# Side-chain requirements of an antibody interface with ribosomal protein eS17

The target was eS17, a protein of the small ribosomal subunit, from Nitrososphaerota. The site spanned two helical stretches and the loops following them, and it mixed hydrophobic and charged side chains. The binder was an antibody Fv. Every structure and outcome described here was computed, and none was measured.

Target sequence: MDRIRRISQTLLQRYPDRFTTDFEKNKEVLSELTIISSKTLRNHIAGYITKTLKTGSEEKEVIEAEAQAVQ

Starting design: VH: QVQLVESGGGSVQPGRSLRLSCEASGFSFGDRRMHWVRQPPGKGLEWVSSISSSGSSIAYADSVKGRFTISRDNARNSLYLQMNSLRLEDTAFYYCAKLTIALFVDGPDYTYWGQGTLVTVSS VL: QSVLTQPPSASGTPGQRVTISCSGSSSIIGRYDIYWYQQLPGTAPKLLIYRNNERASGVPDRFSGSRSGTSASLAISGLRSEDEADYYCAADDIRTIPRWVFGTGTKVTVL

A model of the two together, with the target as the first chain:
């Protein structure tokens, strides 16, 4: 969903330290930063943010493991 | 009509305690981070503390950490500040506030402030 | 200890432009949203500007905000007698747990 992606990416760019890999905490942070009446949209945005950060964390661990293996 | 009404101020000696209350109406109090901000008479504003909608995320100014405790009761639309070990420099008007404008909104968003309650700490 | 420093006073005649500076460390101003509050005598503060340069609902366009590096500024063009008030900048620390810092305040006098 283009709207979910756009809002999520804007929030991550502007507030990179507010969000974590914890979906429930990200929902609370989202409710402080936005007023979006649709619960479905809020949950999708929080889910998108959570998945993005989990994927990024996993990718960083792989890169670090590969870099250490080259030694 | 939005209202934030503070109460519980008064005059006390150093080392004593007071508990401030703030009653909210006219907005979705339980969905918003709330703040205490103080202002010594004739002086500037100083942020004191904030608490997230669920109460799980709390912050304090360094000047009050360890002495003040913020809390809320969403069923009563109420915000509280327990002030222990009061000092002369804690003398101020204390405001209950919603300070921020949300980044993405379906309509207009506002900040809200109460009228303040006076706390005087003197020997 | 960290503060946002403002001039203690500013003045102008009706119709003039008054500018209020707000300065602090780059770790405060350069990384955080700047808000501006107006406080009329005997009243609670009222929001004028949020997120550096956005006017709050109902605020006239003669109020404007800007930010550059470690400095932020509020401009009041077309100064009116009702603009006589105290003005505070504030930084919303948007890191993991929100913390706020208020400026030292500026008293605007309309001559």
């Amino acid at each position: 969903m283009d709207r979910i992606r756009r809002i999520s990416q804007t929030l991550l760019q502007r507030y990179p330290d507010r969000f974590t890999t914890d979906f429930e905490k990200n929902k609370e942070v989202l409710s402080e930063l936005t007023i979006i009446s649709s619960k479905t949209l809020r949950n999708h945005i929080a889910g998108y943010i959570t998945k993005t950060l989990k994927t990024g964390s996993e990718e960083k661990e792989v890169i670090e493991a590969e870099a250490q293996a080259v030694q | 009509q939005v209202q934030l009404v503070e109460s519980g101020g008064g005059s006390v000696q150093p080392g004593r305690s007071l508990r401030l209350s703030c009653e909210a109406s006219g907005f979705s109090f339980g969905d918003r981070r709330m703040h205490w901000v103080r202002q010594p008479p004739g002086k500037g504003l100083e942020w004191v503390s904030s608490i997230s909608s669920s109460g799980s995320s709390i912050a304090y100014a360094d000047s009050v950490k360890g002495r003040f405790t913020i809390s809320r009761d969403n069923a009563r639309n109420s915000l509280y500040l327990q002030m222990n070990s009061l000092r002369l420099e804690d003398t101020a008007f204390y405001y209950c506030a919603k300070l921020t404008i949300a980044l993405f909104v379906d309509g207009p968003d506002y900040t809200y402030w109460g009228q303040g309650t006076l706390v005087t700490v003197s020997s | 200890q960290s503060v946002l420093t403002q001039p203690p006073s500013a003045s102008g005649t009706p119709g003039q432009r008054v500018t209020i500076s707000c300065s602090g460390s780059s770790s405060i101003i350069g990384r955080y949203d700047i808000y501006w509050y107006q406080q009329l005598p005997g009243t609670a503060p009222k929001l004028l500007i949020y997120r550096n340069n956005e006017r709050a609902s109902g605020v006239p366009d003669r109020f404007s905000g800007s930010r550059s590096g470690t400095s932020a500024s509020l401009a009041i063009s077309g100064l009116r007698s009702e603009d006589e008030a105290d003005y505070y900048c504030a930084a919303d620390d948007i890191r993991t747990i929100p913390r706020w810092v208020f400026g030292t305040g500026t008293k605007v006098t309309v001559l």

Residues are numbered sequentially along each chain. H: and L: mark the antibody's heavy and light chains, and unprefixed residues belong to the target. Each round was compared with the baseline, the best design up to that point.

## The heavy-chain loops and the rim of the site

The first round combined H:S54D+H:A102I+L:P98L. H:S54 had hydrogen-bonded to E28, H:A102 had rested against T34 and I35, and L:P98 against R18. The result was a predicted loss, with no reliable model of the complex. Charge repulsion at E28 or crowding near T34 may have contributed, but neither was tested alone.

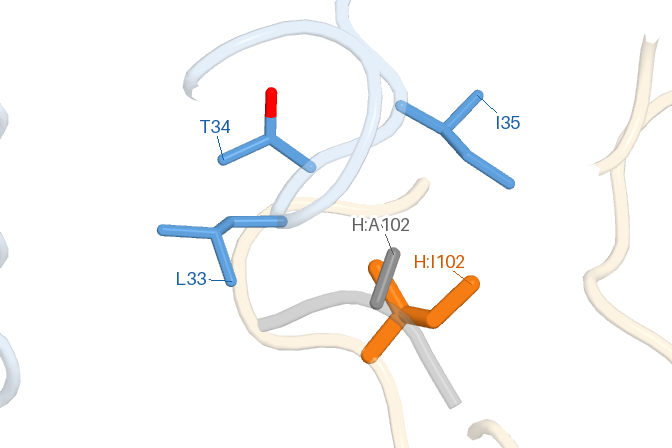
H:A102I near L33, T34 and I35, with the old side chain gray, the new one orange and target residues blue. Dashes in these pictures mark polar contacts in a single prediction; the text follows the consensus of the predictions, so the two can differ.

In H:R33L+H:D106N, the arginine had formed a salt bridge with E32, while the aspartate had touched I36 and hydrogen-bonded to I35 and S37. Predicted binding was essentially unchanged, and the baseline stayed. H:L33 still lay against E32, but H:N106 only grazed the target. A new salt bridge between L:D92 and R18 may have compensated.

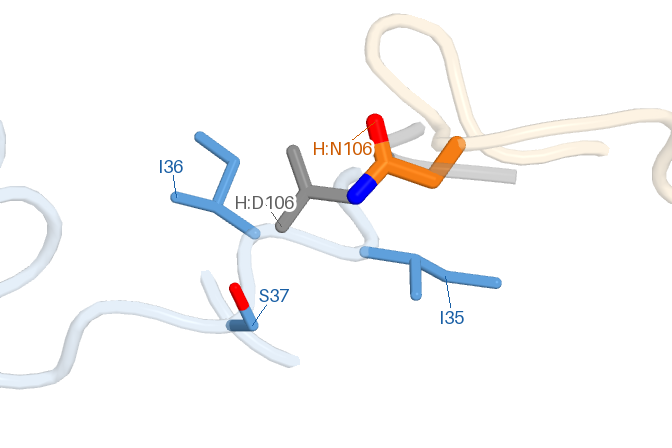
H:D106N beside I35, I36 and S37.

Next came H:D31E+H:S54K+L:I94Q. H:D31 had scarcely reached S31, H:S54 had bonded to E28, and L:I94 had leaned on Y15. This design was a better predicted binder and became the baseline. H:E31 made a backbone hydrogen bond to S31, and H:K54 lay against E28, keeping the backbone bond. L:Q94 retained Y15 and added a hydrogen bond to R18, suggesting that a long, neutral polar side chain suited this pair, although the credit could not be divided.

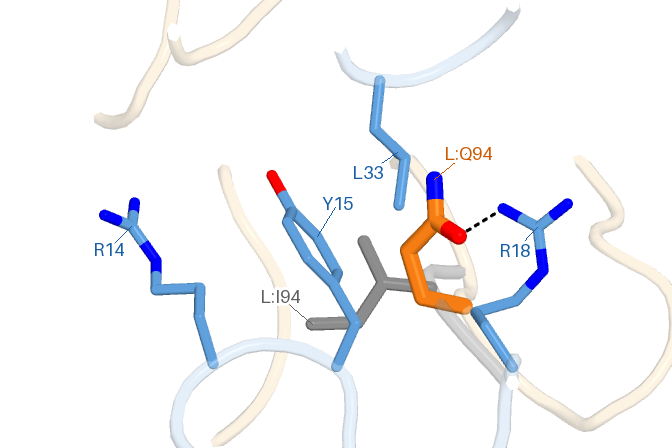
L:I94Q among R14, Y15, R18 and L33.

H:R32K+H:S52L+H:F104L altered an arginine that touched I35 and bonded to the S31 backbone, a serine bonded to E28, and a phenylalanine nestled among I7, T10, L11 and T34. The combination was computed to be unfavorable. Both of those hydrogen bonds disappeared. H:L104 kept its backbone bond to I35 but, of its four packing partners, only T34, so leucine was probably too small for this largely hydrophobic patch.

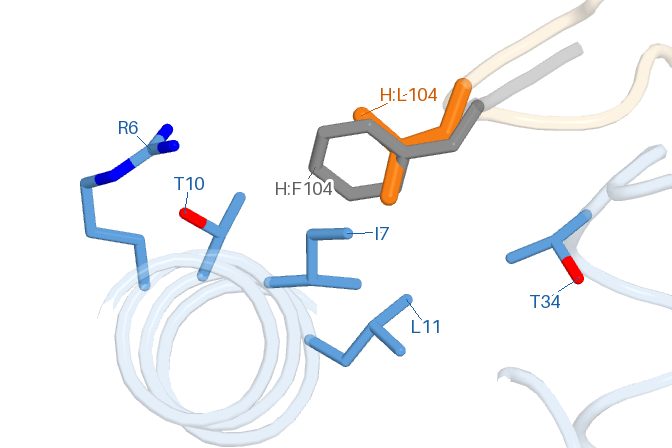
H:F104L with R6, I7, T10, L11 and T34.

## CDR-H2 and the helix bearing E28

Both residues replaced in H:S52Y+H:K54R had hydrogen-bonded to E28. A predicted loss followed. H:Y52 instead reached R18 and E32, and H:R54 hardly met E28. The larger side chains apparently gave up a close fit to the glutamate that their other contacts did not repay.

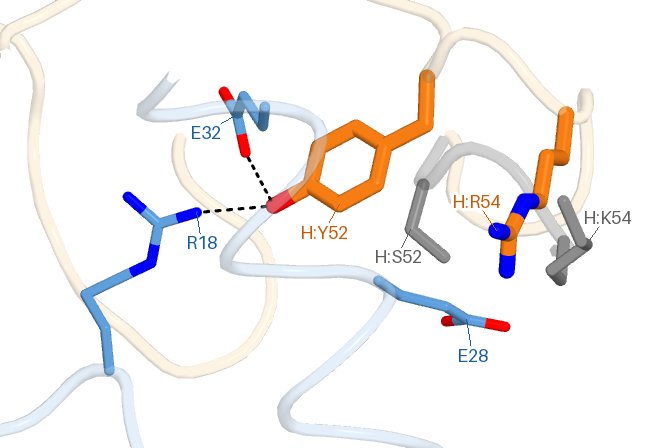
H:S52Y+H:K54R with R18, E28 and E32.

H:S56I+L:D33A replaced another hydrogen-bond partner of E28 and the salt-bridge partner of R14. The variant was a poorer predicted binder. H:I56 settled against K25 and E28, while L:A33 made no lasting contact. Nonpolar side chains probably served these charged residues less well.

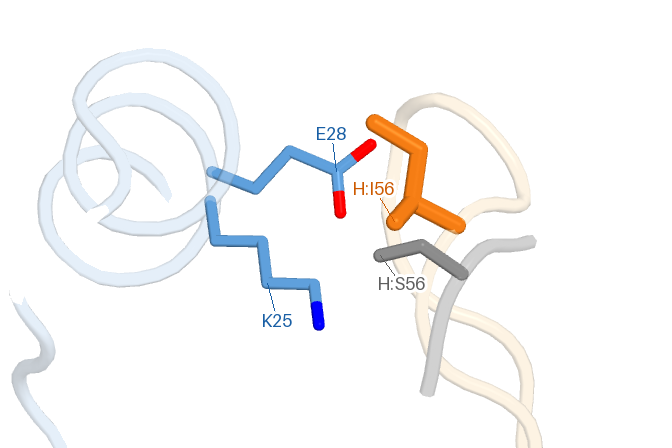
H:S56I beside K25 and E28.

In H:S52T+L:R31M, the serine had bonded to E28 and the arginine had paired with D17. This too was computed to be unfavorable. H:T52 preserved the hydrogen bond and also touched E32, whereas L:M31 left the interface and L:P98 lost R18. The missing salt bridge was a plausible cause, though the threonine could not be cleared.

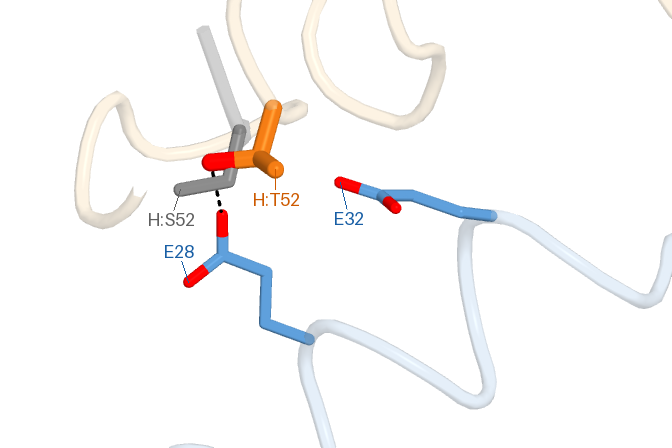
H:S52T beside E28 and E32.

H:S52R+L:R95S changed the same E28-bound serine and an arginine that only brushed D17 and R18. The pair gave a predicted loss. H:R52 lay along E28 and V29 and paired with E32, but H:R33 lost its own bridge to E32, and the new charge sat close to R18. L:S95 remained peripheral. Competition and repulsion among arginines may have cancelled the benefit of the new bridge.

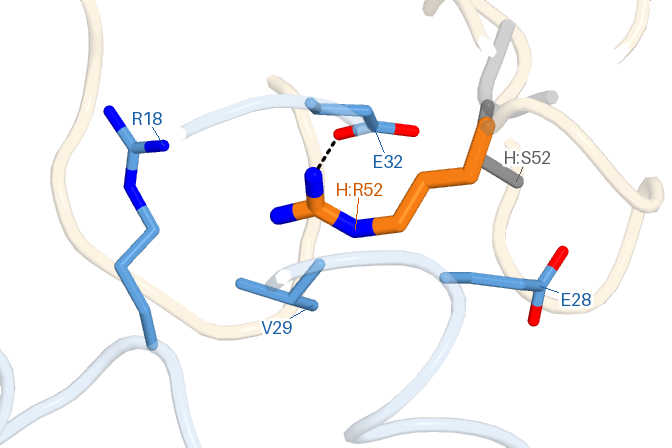
H:S52R among R18, E28, V29 and E32.

H:S53K+H:T100Q involved two marginal residues, the serine near E28, S31 and E32, and the threonine near E32. The replacements were computed to be roughly neutral and were not kept. H:K53 bonded to S31, but H:R32 lost its bond there, H:K54 released E28, and H:Q100 made no stable contact. Interactions seemed to have been traded without net benefit.

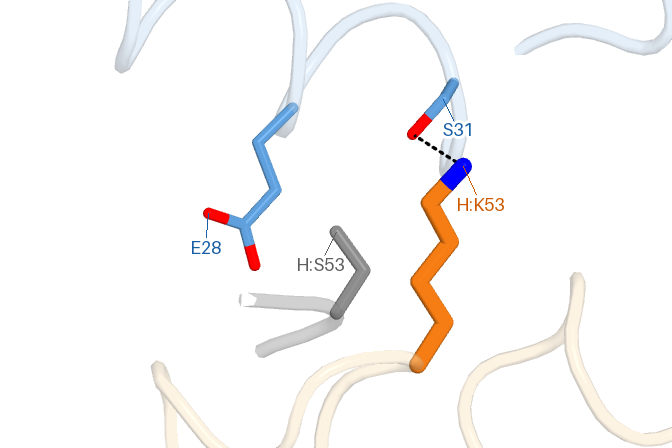
H:S53K beside E28 and S31.

## Around the I35 loop

Before H:R32W+H:F104M+L:T96N, H:R32 had contacted S31 and I35, H:F104 had covered the patch around I7 and L11, and H:T96's counterpart on the light chain, L:T96, had bonded to the D17 backbone. The predicted loss was large, and no dependable complex was obtained. Without contacts to inspect, removal of the aromatic ring at H:104 was only one possible explanation.

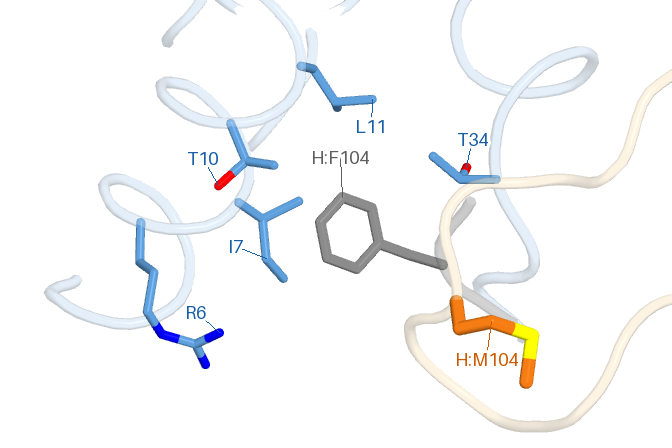
H:F104M with R6, I7, T10, L11 and T34.

H:R32K+H:V105G replaced two residues that lay against I35, the arginine also bonding to S31. This produced a predicted gain and a new baseline. H:K32 kept the bond to the S31 backbone, while both positions largely withdrew from I35. Elsewhere, H:E31 formed a salt bridge with R42 and H:S53 a backbone bond to E28. Glycine may have let the loop settle differently. Since H:R32K had also appeared in a poorer predicted binder, its effect could not be judged apart from its companions.

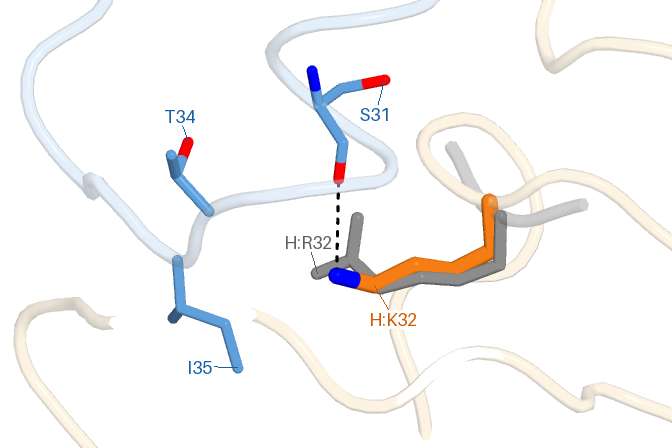
H:R32K near S31, T34 and I35.

H:K54S+H:G107L restored the original serine in place of the lysine on E28 and replaced a glycine that barely reached I35. The design was computed to be favorable and was carried forward. H:L107 packed against I35, and H:S54 and H:S53 made side-chain hydrogen bonds to E28, although H:S56 let go of it and the R42 bridge vanished. Hydrophobic cover for I35 and hydroxyls facing the carboxylate could both have helped.

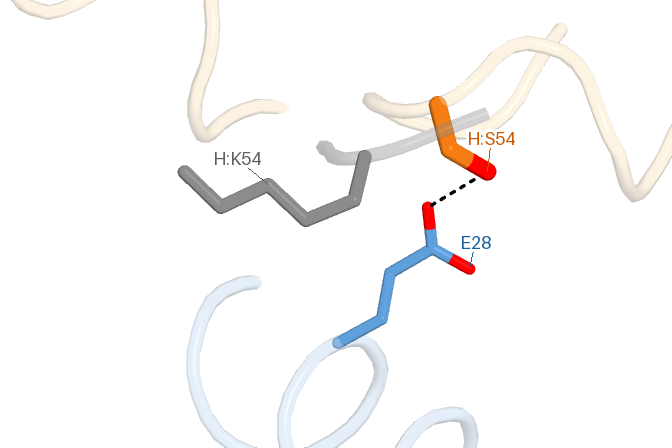
H:K54S beside E28.

## The light chain at R14–R18 and the neighbouring CDR-H3

In H:A102Y+L:Q94S, the alanine had sat against T34 and I35, and the glutamine had touched Y15 and bonded to R18. The result was a much poorer predicted binder. H:Y102 spread across E32 to I35, but H:E31 and H:K32 lost S31, and L:R31 lost D17. L:S94 scarcely reached its partners. The bulky ring may have displaced neighbouring loops, while serine appeared too short.

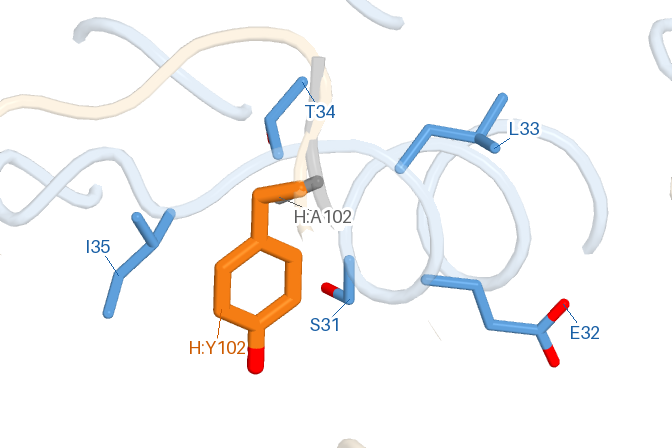
H:A102Y along S31, E32, L33, T34 and I35.

L:D33E+L:R95T lengthened the acid paired with R14 and replaced the arginine at the fringe of D17 and R18. It was computed to be unfavorable. Yet L:E33 kept the salt bridge and added Y15, and L:T95 made a backbone bond to R18. The contacts did not explain this outcome.

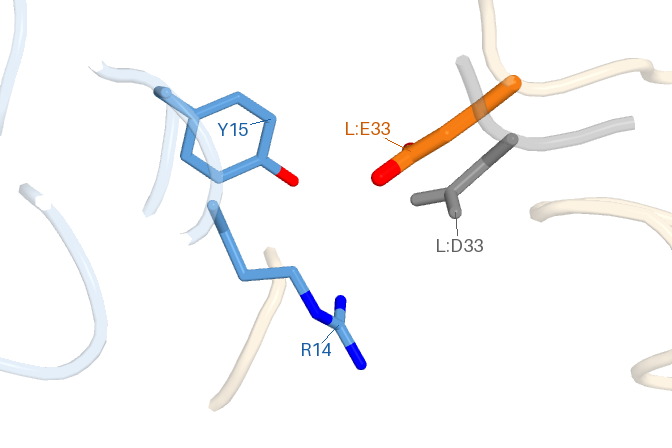
L:D33E beside R14 and Y15.

H:K32F+L:Q94N altered the lysine bonded to the S31 backbone and the glutamine spanning Y15 and R18. A large predicted loss resulted. H:F32 found no steady partner, and L:N94 touched R18 without bonding to it or reaching Y15. H:E31 and L:T96 also lost hydrogen bonds. Phenylalanine has no side-chain donor, and asparagine probably lacked the reach of glutamine.

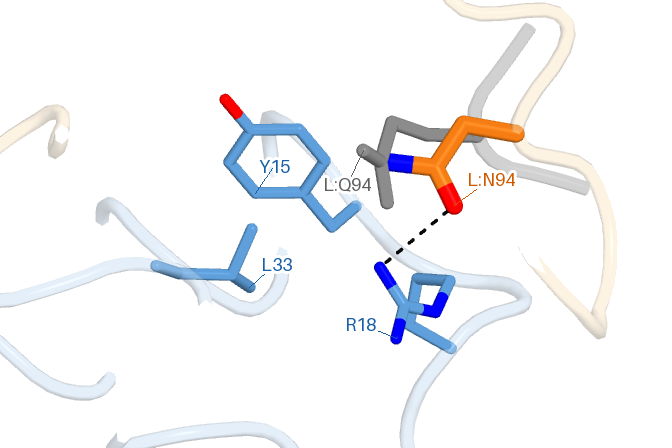
L:Q94N near Y15, R18 and L33.

H:A102S+L:Q94A again changed the alanine on T34 and I35 and the glutamine on Y15 and R18. The pair was computed to be strongly unfavorable. H:S102 retained only T34, and L:A94 only Y15. A hydroxyl may have been ill suited to the I35 surface, and once more the bond from L:94 to R18 was gone.

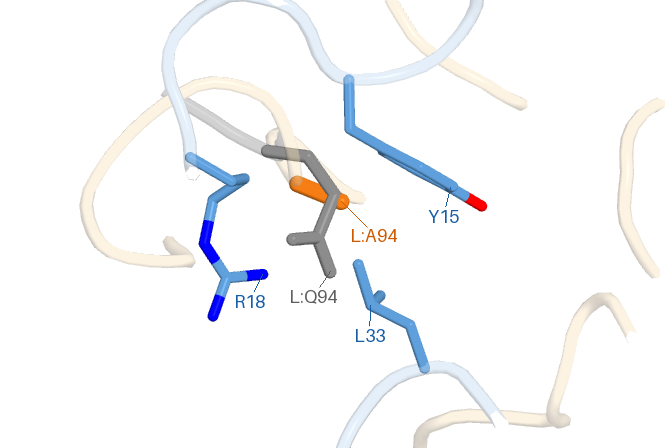
L:Q94A near Y15, R18 and L33.

## What the target wants from a binder

The best design carried H:D31E+H:R32K+H:V105G+H:G107L+L:I94Q. It was a far better predicted binder than the starting antibody, and its interface was modelled with confidence.

Final design: VH: QVQLVESGGGSVQPGRSLRLSCEASGFSFGEKRMHWVRQPPGKGLEWVSSISSSGSSIAYADSVKGRFTISRDNARNSLYLQMNSLRLEDTAFYYCAKLTIALFGDLPDYTYWGQGTLVTVSS VL: QSVLTQPPSASGTPGQRVTISCSGSSSIIGRYDIYWYQQLPGTAPKLLIYRNNERASGVPDRFSGSRSGTSASLAISGLRSEDEADYYCAADDQRTIPRWVFGTGTKVTVL

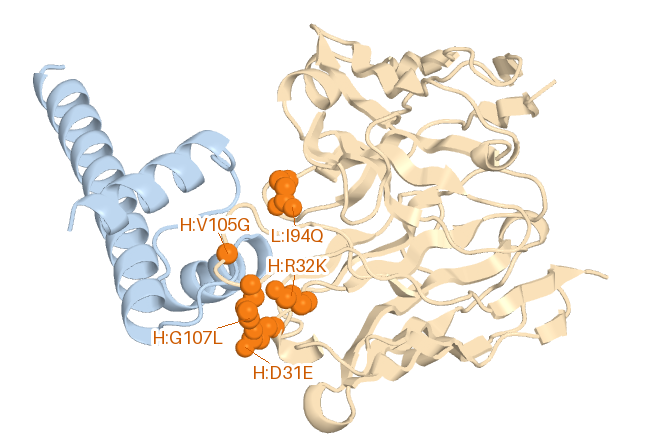
The final complex, with the target pale blue, the binder pale orange and side chains that differ from the start as orange spheres.

Because replacements were always made together, the preferences at individual positions remain inferences. At the centre, the predictions favored CDR-H3 backbone bonds to L33 and I35, supported by nonpolar side chains: the ring of H:F104 on I7, T10 and L11, a small alanine at H:102, and leucine at H:107 against I35, alongside glycine at H:105.

Around this core they favored polar partners of suitable length. These were small serines in CDR-H2 facing E28, a hydrogen-bond donor such as lysine at H:32 for the S31 backbone, L:R31 opposite D17, L:D33 opposite R14, and glutamine at L:94 spanning Y15 and R18.

The predictions argued against larger residues at H:52, bulky or polar ones at H:102, aromatics at H:32, loss of the H:104 ring, shortening of L:Q94, and removal of the light-chain salt bridges. Added contacts alone did not ensure a predicted gain, particularly when existing hydrogen bonds or charge pairs were lost.